Designing a minibinder for N-(5'-phosphoribosyl)anthranilate isomerase

The target is N-(5'-phosphoribosyl)anthranilate isomerase from Campylobacterota.

Target sequence: MKIKICGITNLEDALDAIEAGADAIGFVFYKKSPRYIEAKEARKIVKKLPPFIQTVGLFVNETAENINKICDEALINLAQVYDDNSLIEYEKLRTKYIKVLRAKSKDDILKNANEYILVDAFVEEFGGAGKRVALQWFDNVDCSKFILAGGLNEKNLKELKGYNFFGVDVSSGVEISKGKKDKQKMFNFVKAANEI

Starting binder sequence: GYPLTPETYAVYLRIRRLSREERRELIDRLMDLYFEYEDNGGSDPAEFIARVNAALAAAGVSESVSTPEDFYALMERLLKDNGLTPRDFMY

This is the structural model for those sequences.
């Protein structure tokens, strides 16, 4: 299982994530996020990473022109794109990308099972406790191209056993505070993910 | 949505009188409390509301909310006014 740790804001957290066993680290280029980082600051971090680590940039409803600019400046190799308004001119992207699916039904899952895609399981409605994207939506689905994101932590990872997800993406589930990672939580998360 | 009671509307109005930075700091703190409550499955609504009202008081808002549903109504309005969604706090 591949492991991405997202919302990196400083070098120490990046290096700790890699030491814990992350395959990819993510930077958030969306200014409304508490984990937002300037492209020039992300560049300083990326230049100091060991080889073979995937660098991912998270974009929310951003133009292809700005995605290209930020990825070039920050040395980002993969653009993770939320495109809620269908406005991205994908043919103009110079950086490799992966789309994000905000799944609302099992049909959404089935329609997208043939491509690498990140599935965001976050439930946006207030009072939605226990209304996470139902894991049973993935029953009898080939998940080998899915990266699961949204509310993952050490405790709920074991529920993924048997689904054969390509990877998992975690941000707040391994933090001590918004934008600051907890080294022990990252190690525990990676250990739990490898035990599936 | 959730209906906005007169008591909760008073909280909303008082929060609007905070400075832009004070209001955003309060919204951030209230969302932290909400996610913590949700991560626990919503198992202790009385403690959640007590912590919400303590955060309001610390920000100089003497008005209070009574139930999680009142809190949801408050936050739906506050986030909308500030161009935010709950998801913005998860990116």
């Amino acid at each position: 299982m591949k492991i991405k740790i997202c919302g990196i804001t400083n070098l120490e957290d990046a290096l700790d994530a890699i030491e814990a066993g992350a395959d990819a680290i993510g930077f958030v280029f969306y200014k409304k996020s508490p984990r937002y980082i300037e492209a020039k600051e992300a560049r300083k971090i990326v230049k100091k990473l060991p080889p073979f680590i995937q660098t991912v940039g998270l974009f929310v409803n951003e133009t292809a022109e700005n995605i290209n600019k930020i990825c070039d400046e920050a040395l980002i190799n993969l653009a993770q794109v939320y495109d809620d308004n269908s406005l991205i001119e994908y043919e103009k992207l110079r950086t490799k990308y992966i789309k994000v699916l905000r799944a609302k039904s099992k049909d959404d899952i089935l329609k997208n099972a043939n491509e690498y895609i990140l599935v965001d399981a976050f439930v946006e409605e207030f009072g939605g406790a226990g209304k996470r994207v139902a894991l049973q939506w993935f029953d009898n689905v080939d998940c080998s191209k899915f990266i699961l994101a949204g509310g993952l932590n050490e405790k709920n990872l074991k529920e993924l056993k048997g689904y054969n997800f390509f990877g998992v993406d975690v941000s707040s589930g391994v933090e001590i505070s918004k934008g600051k990672k907890d080294k022990q939580k990252m190690f525990n998360f990676v250990k739990a993910a490898n035990e599936i | 949505g959730y209906p906005l009671t007169p008591e909760t509307y008073a909280v909303y109005l008082r929060i609007r009188r905070l400075s832009r930075e004070e209001r955003r700091e309060l919204i951030d703190r209230l969302m932290d409390l909400y996610f913590e409550y949700e991560d626990n499955g919503g198992s202790d609504p009385a403690e959640f509301i007590a912590r919400v009202n303590a955060a309001l008081a610390a920000a100089g808002v003497s008005e209070s909310v009574s139930t999680p549903e009142d809190f949801y109504a408050l936050m739906e309005r506050l986030l909308k006014d500030n161009g935010l969604t709950p998801r913005d706090f998860m990116y």

Every structure here, and every gain, loss or lack of change in binding, is a computed estimate rather than a measurement.

What happens when the starting binder, our first parent, receives D28E, G83A and D88F? D28 grazes the target's K178, the backbone of G83 hydrogen-bonds to the target's K32, and D88 lies against that lysine while hydrogen-bonding to the target's Y30. The mutant is a poorer predicted binder. Both hydrogen bonds vanish, F88 only brushes Y30, and the binder's Y91 leaves the target's V60. A new bond from the binder's E38 to the target's G130 backbone apparently cannot compensate.

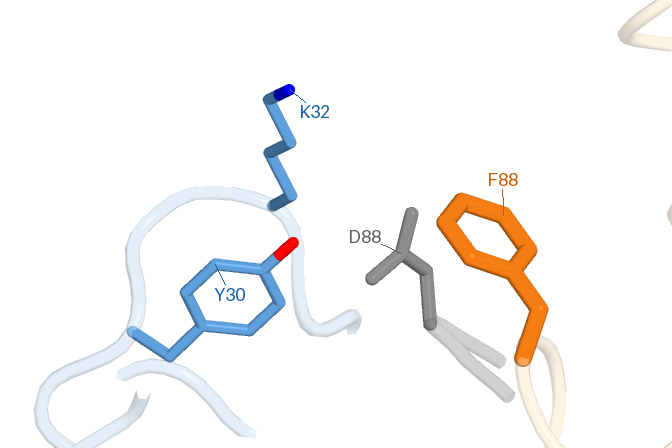
D88F near the target's Y30 and K32, with the old side chain gray, the new one orange and target residues blue. Each close-up shows one of several predicted models, with close polar atoms joined by dashes; the text goes by what most predictions agree on, which may be fewer bonds.

Can tyrosine replace L79, a helical residue resting against the target's F126? L79Y is predicted to destabilize the complex greatly, and no reliable binding arrangement emerges. Several binder side chains surround F126, so a larger, rigid ring with a polar tip may simply not fit.

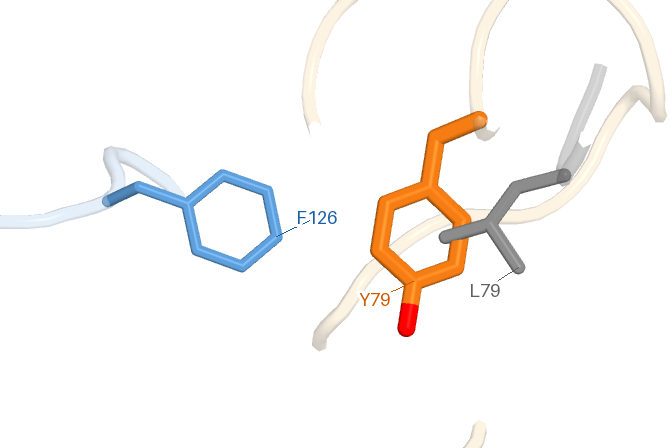
L79Y beside the target's F126.

What about D39Q, P86F, R87Q and Y91W together? On the target, D39 forms a salt bridge with R132, P86 touches F122 and F126, and R87 pairs with D120 and E124. The terminal Y91 nestles among Y30, L58, V60 and Y82, with hydrogen bonds to S33, R35 and R102. The calculation disfavors this mutant. F86 and W91 reach more of the target, and Q87 hydrogen-bonds to R102, but the salt bridges and Y91's hydrogen bonds are gone. The added packing probably does not repay those polar losses.

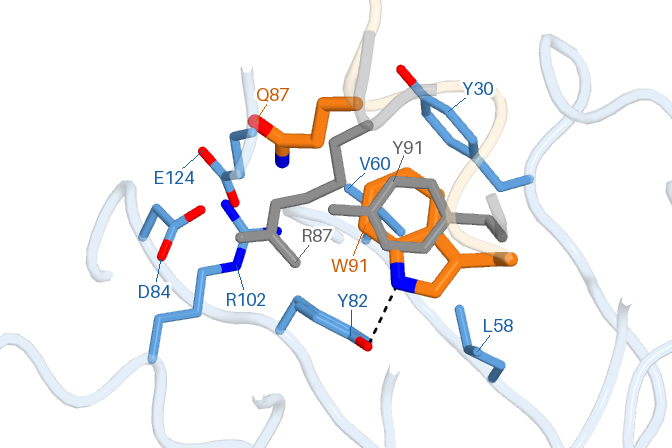
Y91W and R87Q among the target's Y30, L58, V60, Y82, D84, R102 and E124.

How does the binder respond to Y2S, M31G, E38K and E76V? Y2 hydrogen-bonds to the backbone of the target's F126, M31 and E76 lie against that residue, and E38 skims the target's G127 and A129. The result is a far poorer predicted binder, which cannot be placed with confidence. Disturbed surroundings for F126 or weakened helices could be responsible, but this mutant cannot separate the causes.

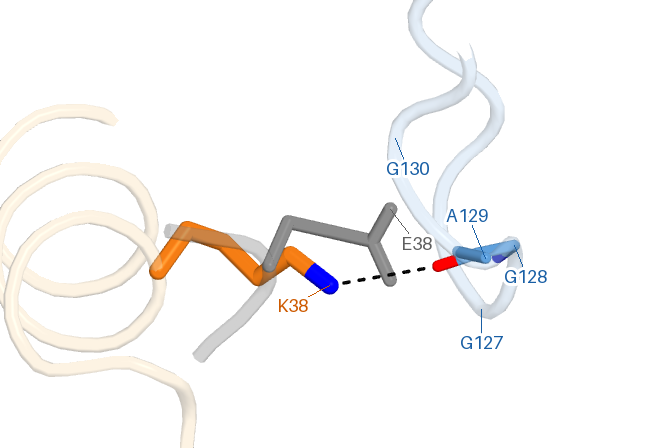
E38K beside the target's loop from G127 to G130.

Suppose the substitutions are D28Y, Y72D and M90D? D28 is at the edge of the target's K178, Y72 covers its F126 and G127, and M90 touches its F122. The set is predicted to destabilize the complex. Y28 gains the target's P34 and a hydrogen bond to the K32 backbone, but D72 loses G127 and D90 loses F122. Placing carboxylates beside aromatic rings plausibly costs more than Y28 gains.

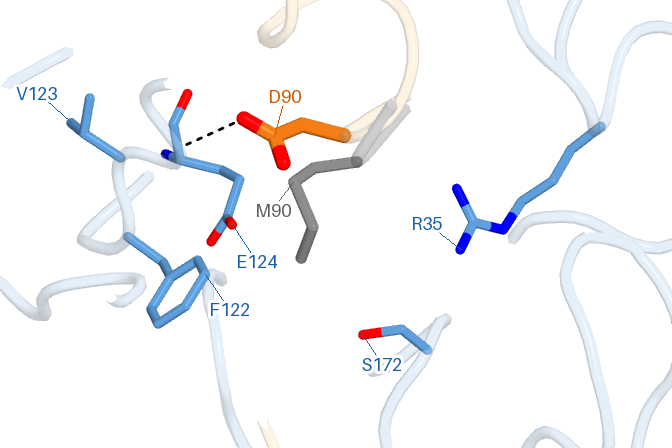
M90D near the target's R35, F122, V123, E124 and S172.

Does E38R matter, given that the glutamate only skims the target's G127 and A129? The calculation is essentially indifferent, so the parent stays. R38 reaches the target's F122 and A129 and hydrogen-bonds to the V123 backbone. Pinning down a long, flexible side chain may offset these new contacts.

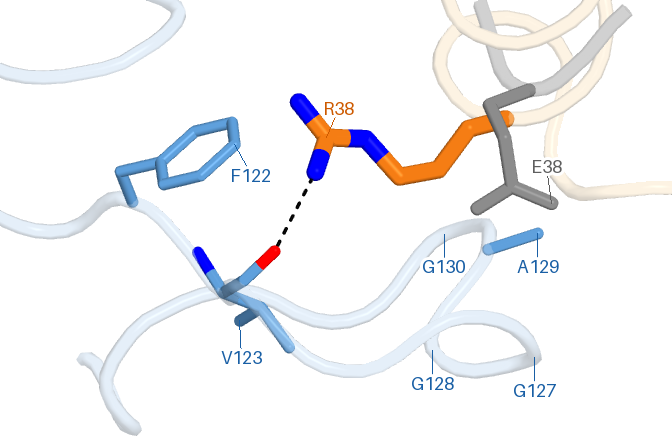
E38R near the target's F122, V123 and G127 to G130.

What does M31G do alone, removing a helical side chain that touches the target's F126? It is strongly disfavored by the calculation, and no dependable model of the complex results. This substitution could by itself account for the earlier result with Y2S, E38K and E76V. Lost packing is one possible cause; another is that glycine loosens the helix.

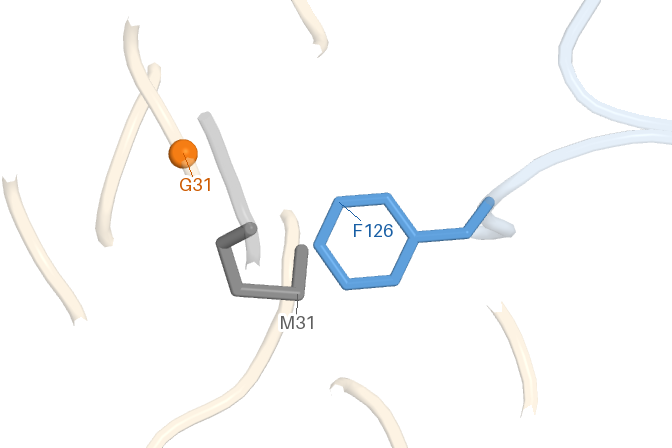
M31G beside the target's F126.

How do F35M, E76M, R87L and Y91W fare? On the target, F35 touches F122, E76 touches F126, R87 pairs with D120 and E124, and Y91 fills the pocket by Y30 and Y82. This is a poorer predicted binder, with an uncertain placement. No new contacts can be trusted, though leucine cannot make arginine's salt bridges and tryptophan lacks tyrosine's hydroxyl.

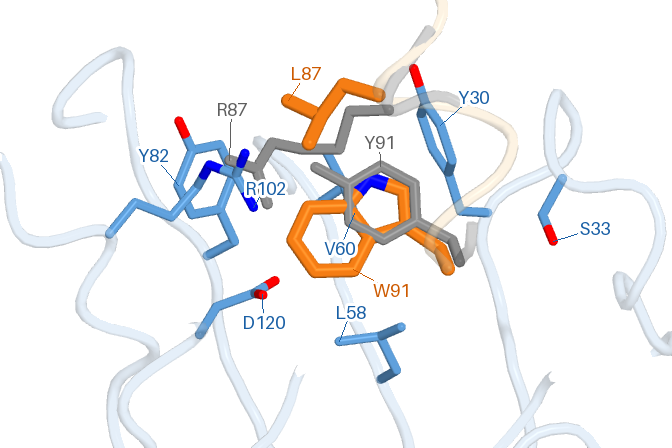
Y91W and R87L near the target's Y30, S33, L58, V60, Y82, R102 and D120.

And F35L, P86I and D88P? F35 and P86 both meet the target's F122, P86 also meets its F126, and D88 engages its Y30 and K32. The combination is predicted to destabilize the complex severely, leaving no credible docked structure. Proline at 88 would give up the hydrogen bond to Y30 and might distort the short final helix, although the other substitutions may contribute.

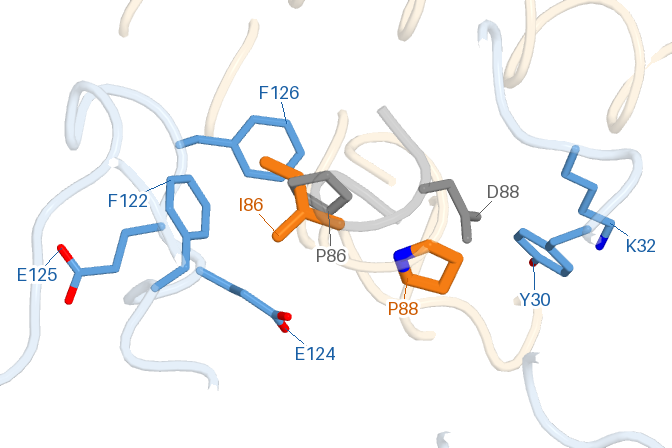
D88P and P86I near the target's Y30, K32, F122, E124, E125 and F126.

What follows from D28W, D39S and F89L? D28 hardly reaches the target's K178, D39 pairs with its R132, and F89 hydrogen-bonds through the backbone to its R35. The mutant is a better predicted binder and becomes the parent. W28 packs against the target's P34 and K178, L89 adds P34 while keeping the backbone bond, and the binder's D32 settles against K178. S39 gives up the salt bridge, so nonpolar packing around P34 is a likely source of the gain.

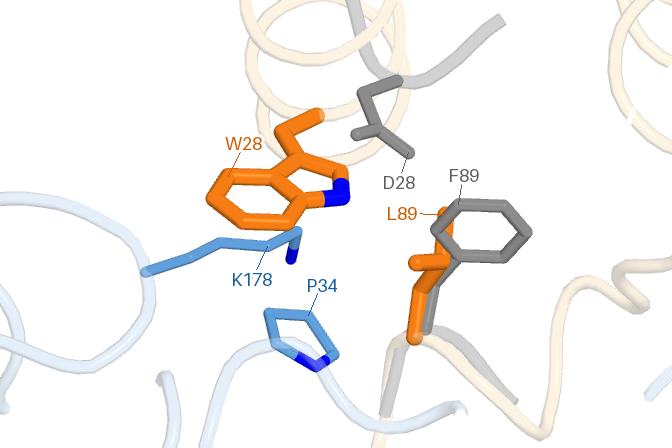
F89L and D28W beside the target's P34 and K178.

How does this parent take Y2R, W28F, E38K and M90Q? Y2 hydrogen-bonds to the target's F126 backbone, W28 spans its P34 and K178, E38 now bonds to its A129 and R132, and M90 touches its F122. The calculation disfavors the mutant. F28 and Q90 keep their partners, but R2 and K38 lose their hydrogen bonds, and the binder's R87 loses one to the F122 backbone. A looser hold on this target loop may explain the decline.

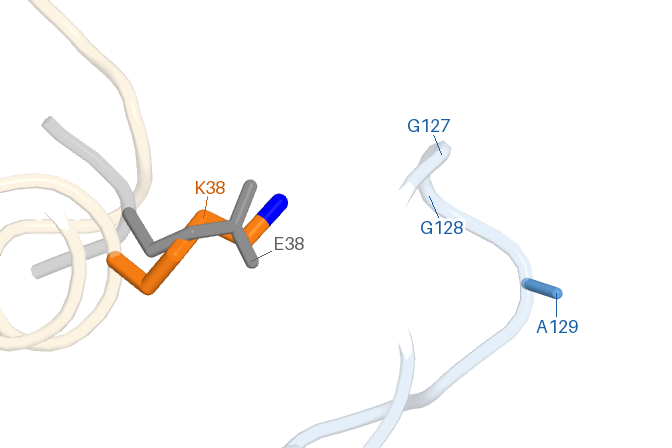
E38K beside the target's G127, G128 and A129.

What if M31, still against the target's F126, becomes aspartate? M31D is predicted to stabilize the complex and is carried forward. D31 forms a salt bridge with the target's K178. Meanwhile the binder's F35 shifts from the target's F122 to G151, S172 and G173, and E38 loses its bond to A129. Methionine's packing on F126 is thus dispensable here, which suggests that glycine suffered from helix flexibility or from offering nothing in exchange.

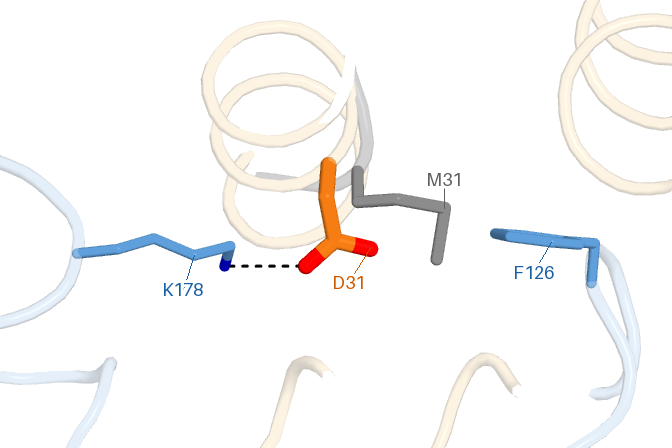
M31D with the target's F126 and K178.

Do G41D, S43K and I49M, in a loop and the following helix, change anything when none of these positions holds the target? The mutant is about as good a predicted binder as the parent, which is retained. The new side chains also stay clear of the target, and the binder's L89 slips off the target's P34 without evident cost.

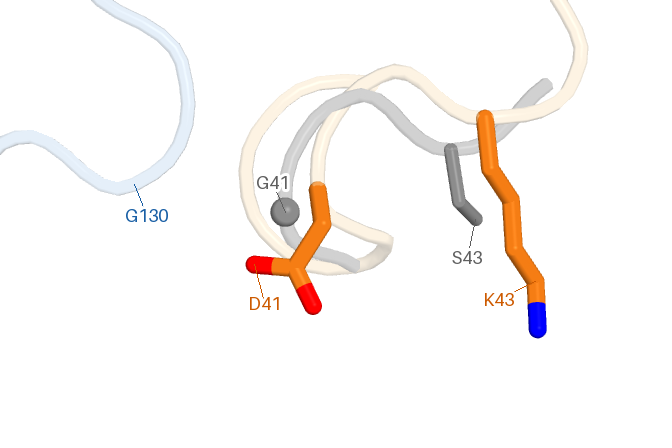
G41D and S43K, with the target's G130.

What comes of V11A, F35D, P86Y and M90S? V11 lies away from the target, F35 rests on its G151, S172 and G173, P86 on its E124 and F126, and M90 on its F122. This set is favored by the calculation and becomes the parent. D35 joins the salt bridges to the target's K178, Y86 spreads over F122, E124, E125 and F126, and S90 retains F122. The binder's F71 also reaches F126 and D32 reaches the target's S177, while R87 loses D120. Charge pairing and broader aromatic packing probably both help, but neither is tested alone.

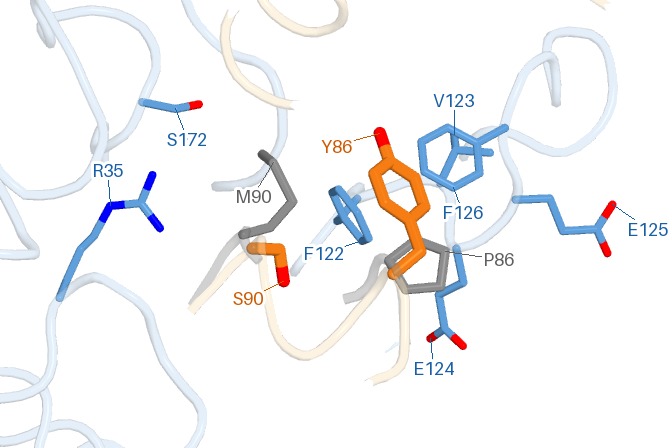
P86Y and M90S near the target's R35, F122 to F126 and S172.

Would S19T register, in a binder loop that makes no lasting contact with the target? It is predicted neither to stabilize nor to destabilize the complex appreciably, and is not kept. Threonine is a similar residue and stays equally uninvolved.

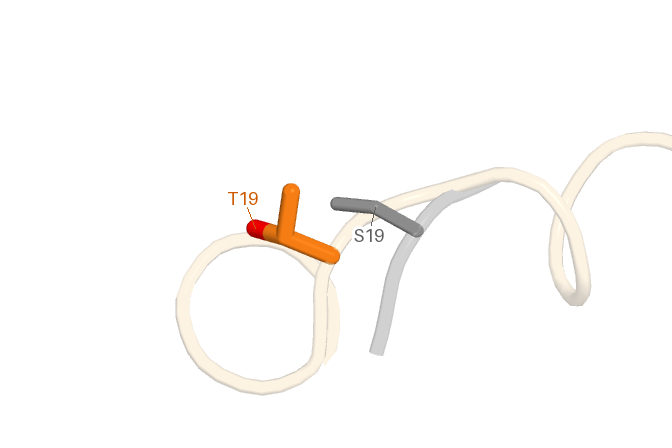
S19T, with no target residue close enough to draw.

Does removing a charge through E25Q matter at a helical position that is also off the interface? The calculation shows no real preference, and the parent stands. Q25 finds no target partner either, so this charge seems to count for little.

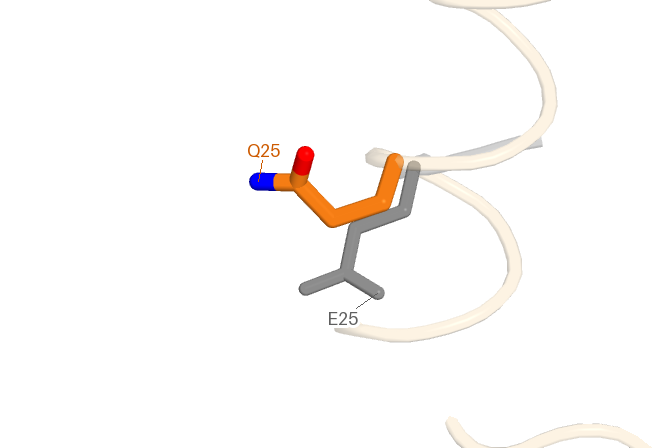
E25Q, with no target residue near enough to show.

What is the effect of N40E, Y72A and R87S? On the target, N40 hydrogen-bonds to K155, Y72 covers F126 and G127, and R87 now pairs with D84 and E124. The mutant is a poorer predicted binder. E40 loses K155 despite its opposite charge, A72 keeps only F126, and S87 makes no salt bridge. The binder's D32 and E76 lose contacts too, so the cost is probably shared.

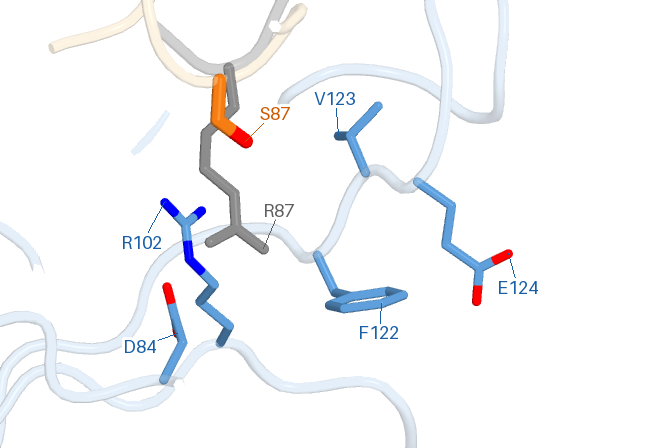
R87S near the target's D84, R102, F122, V123 and E124.

The best design overall therefore carries V11A, D28W, M31D, F35D, D39S, P86Y, F89L and M90S. It is a far better predicted binder than the start, with a confidently modelled interface.

Final binder sequence: GYPLTPETYAAYLRIRRLSREERRELIWRLDDLYDEYESNGGSDPAEFIARVNAALAAAGVSESVSTPEDFYALMERLLKDNGLTYRDLSY

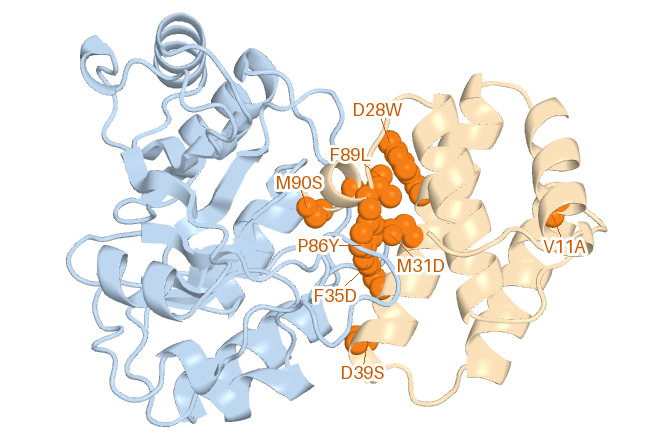
The final complex, with the target pale blue, the binder pale orange and side chains that differ from the start as orange spheres.

What does this target want? The predictions favor enclosing its F126 with the binder's Y34, F71, Y72, M75, E76, L79 and Y86. They favor aspartates at binder positions 31, 32 and 35 around the target's K178, and nonpolar W28 and L89 against its P34. Near the binder's end, they favor keeping R87 for the target's D84 and E124, D88 for its Y30, and Y91 for the pocket formed by Y30, L58, V60 and Y82. Every mutant that altered position 72, 87, 88 or 91 was disfavored, though always with other substitutions present.

The clearest things to avoid are tyrosine at binder position 79 and glycine at 31, each strongly disfavored alone. The predictions also suggest caution about trading hydrogen bonds and salt bridges for bulk, and offer little reward for substitutions made only away from the interface.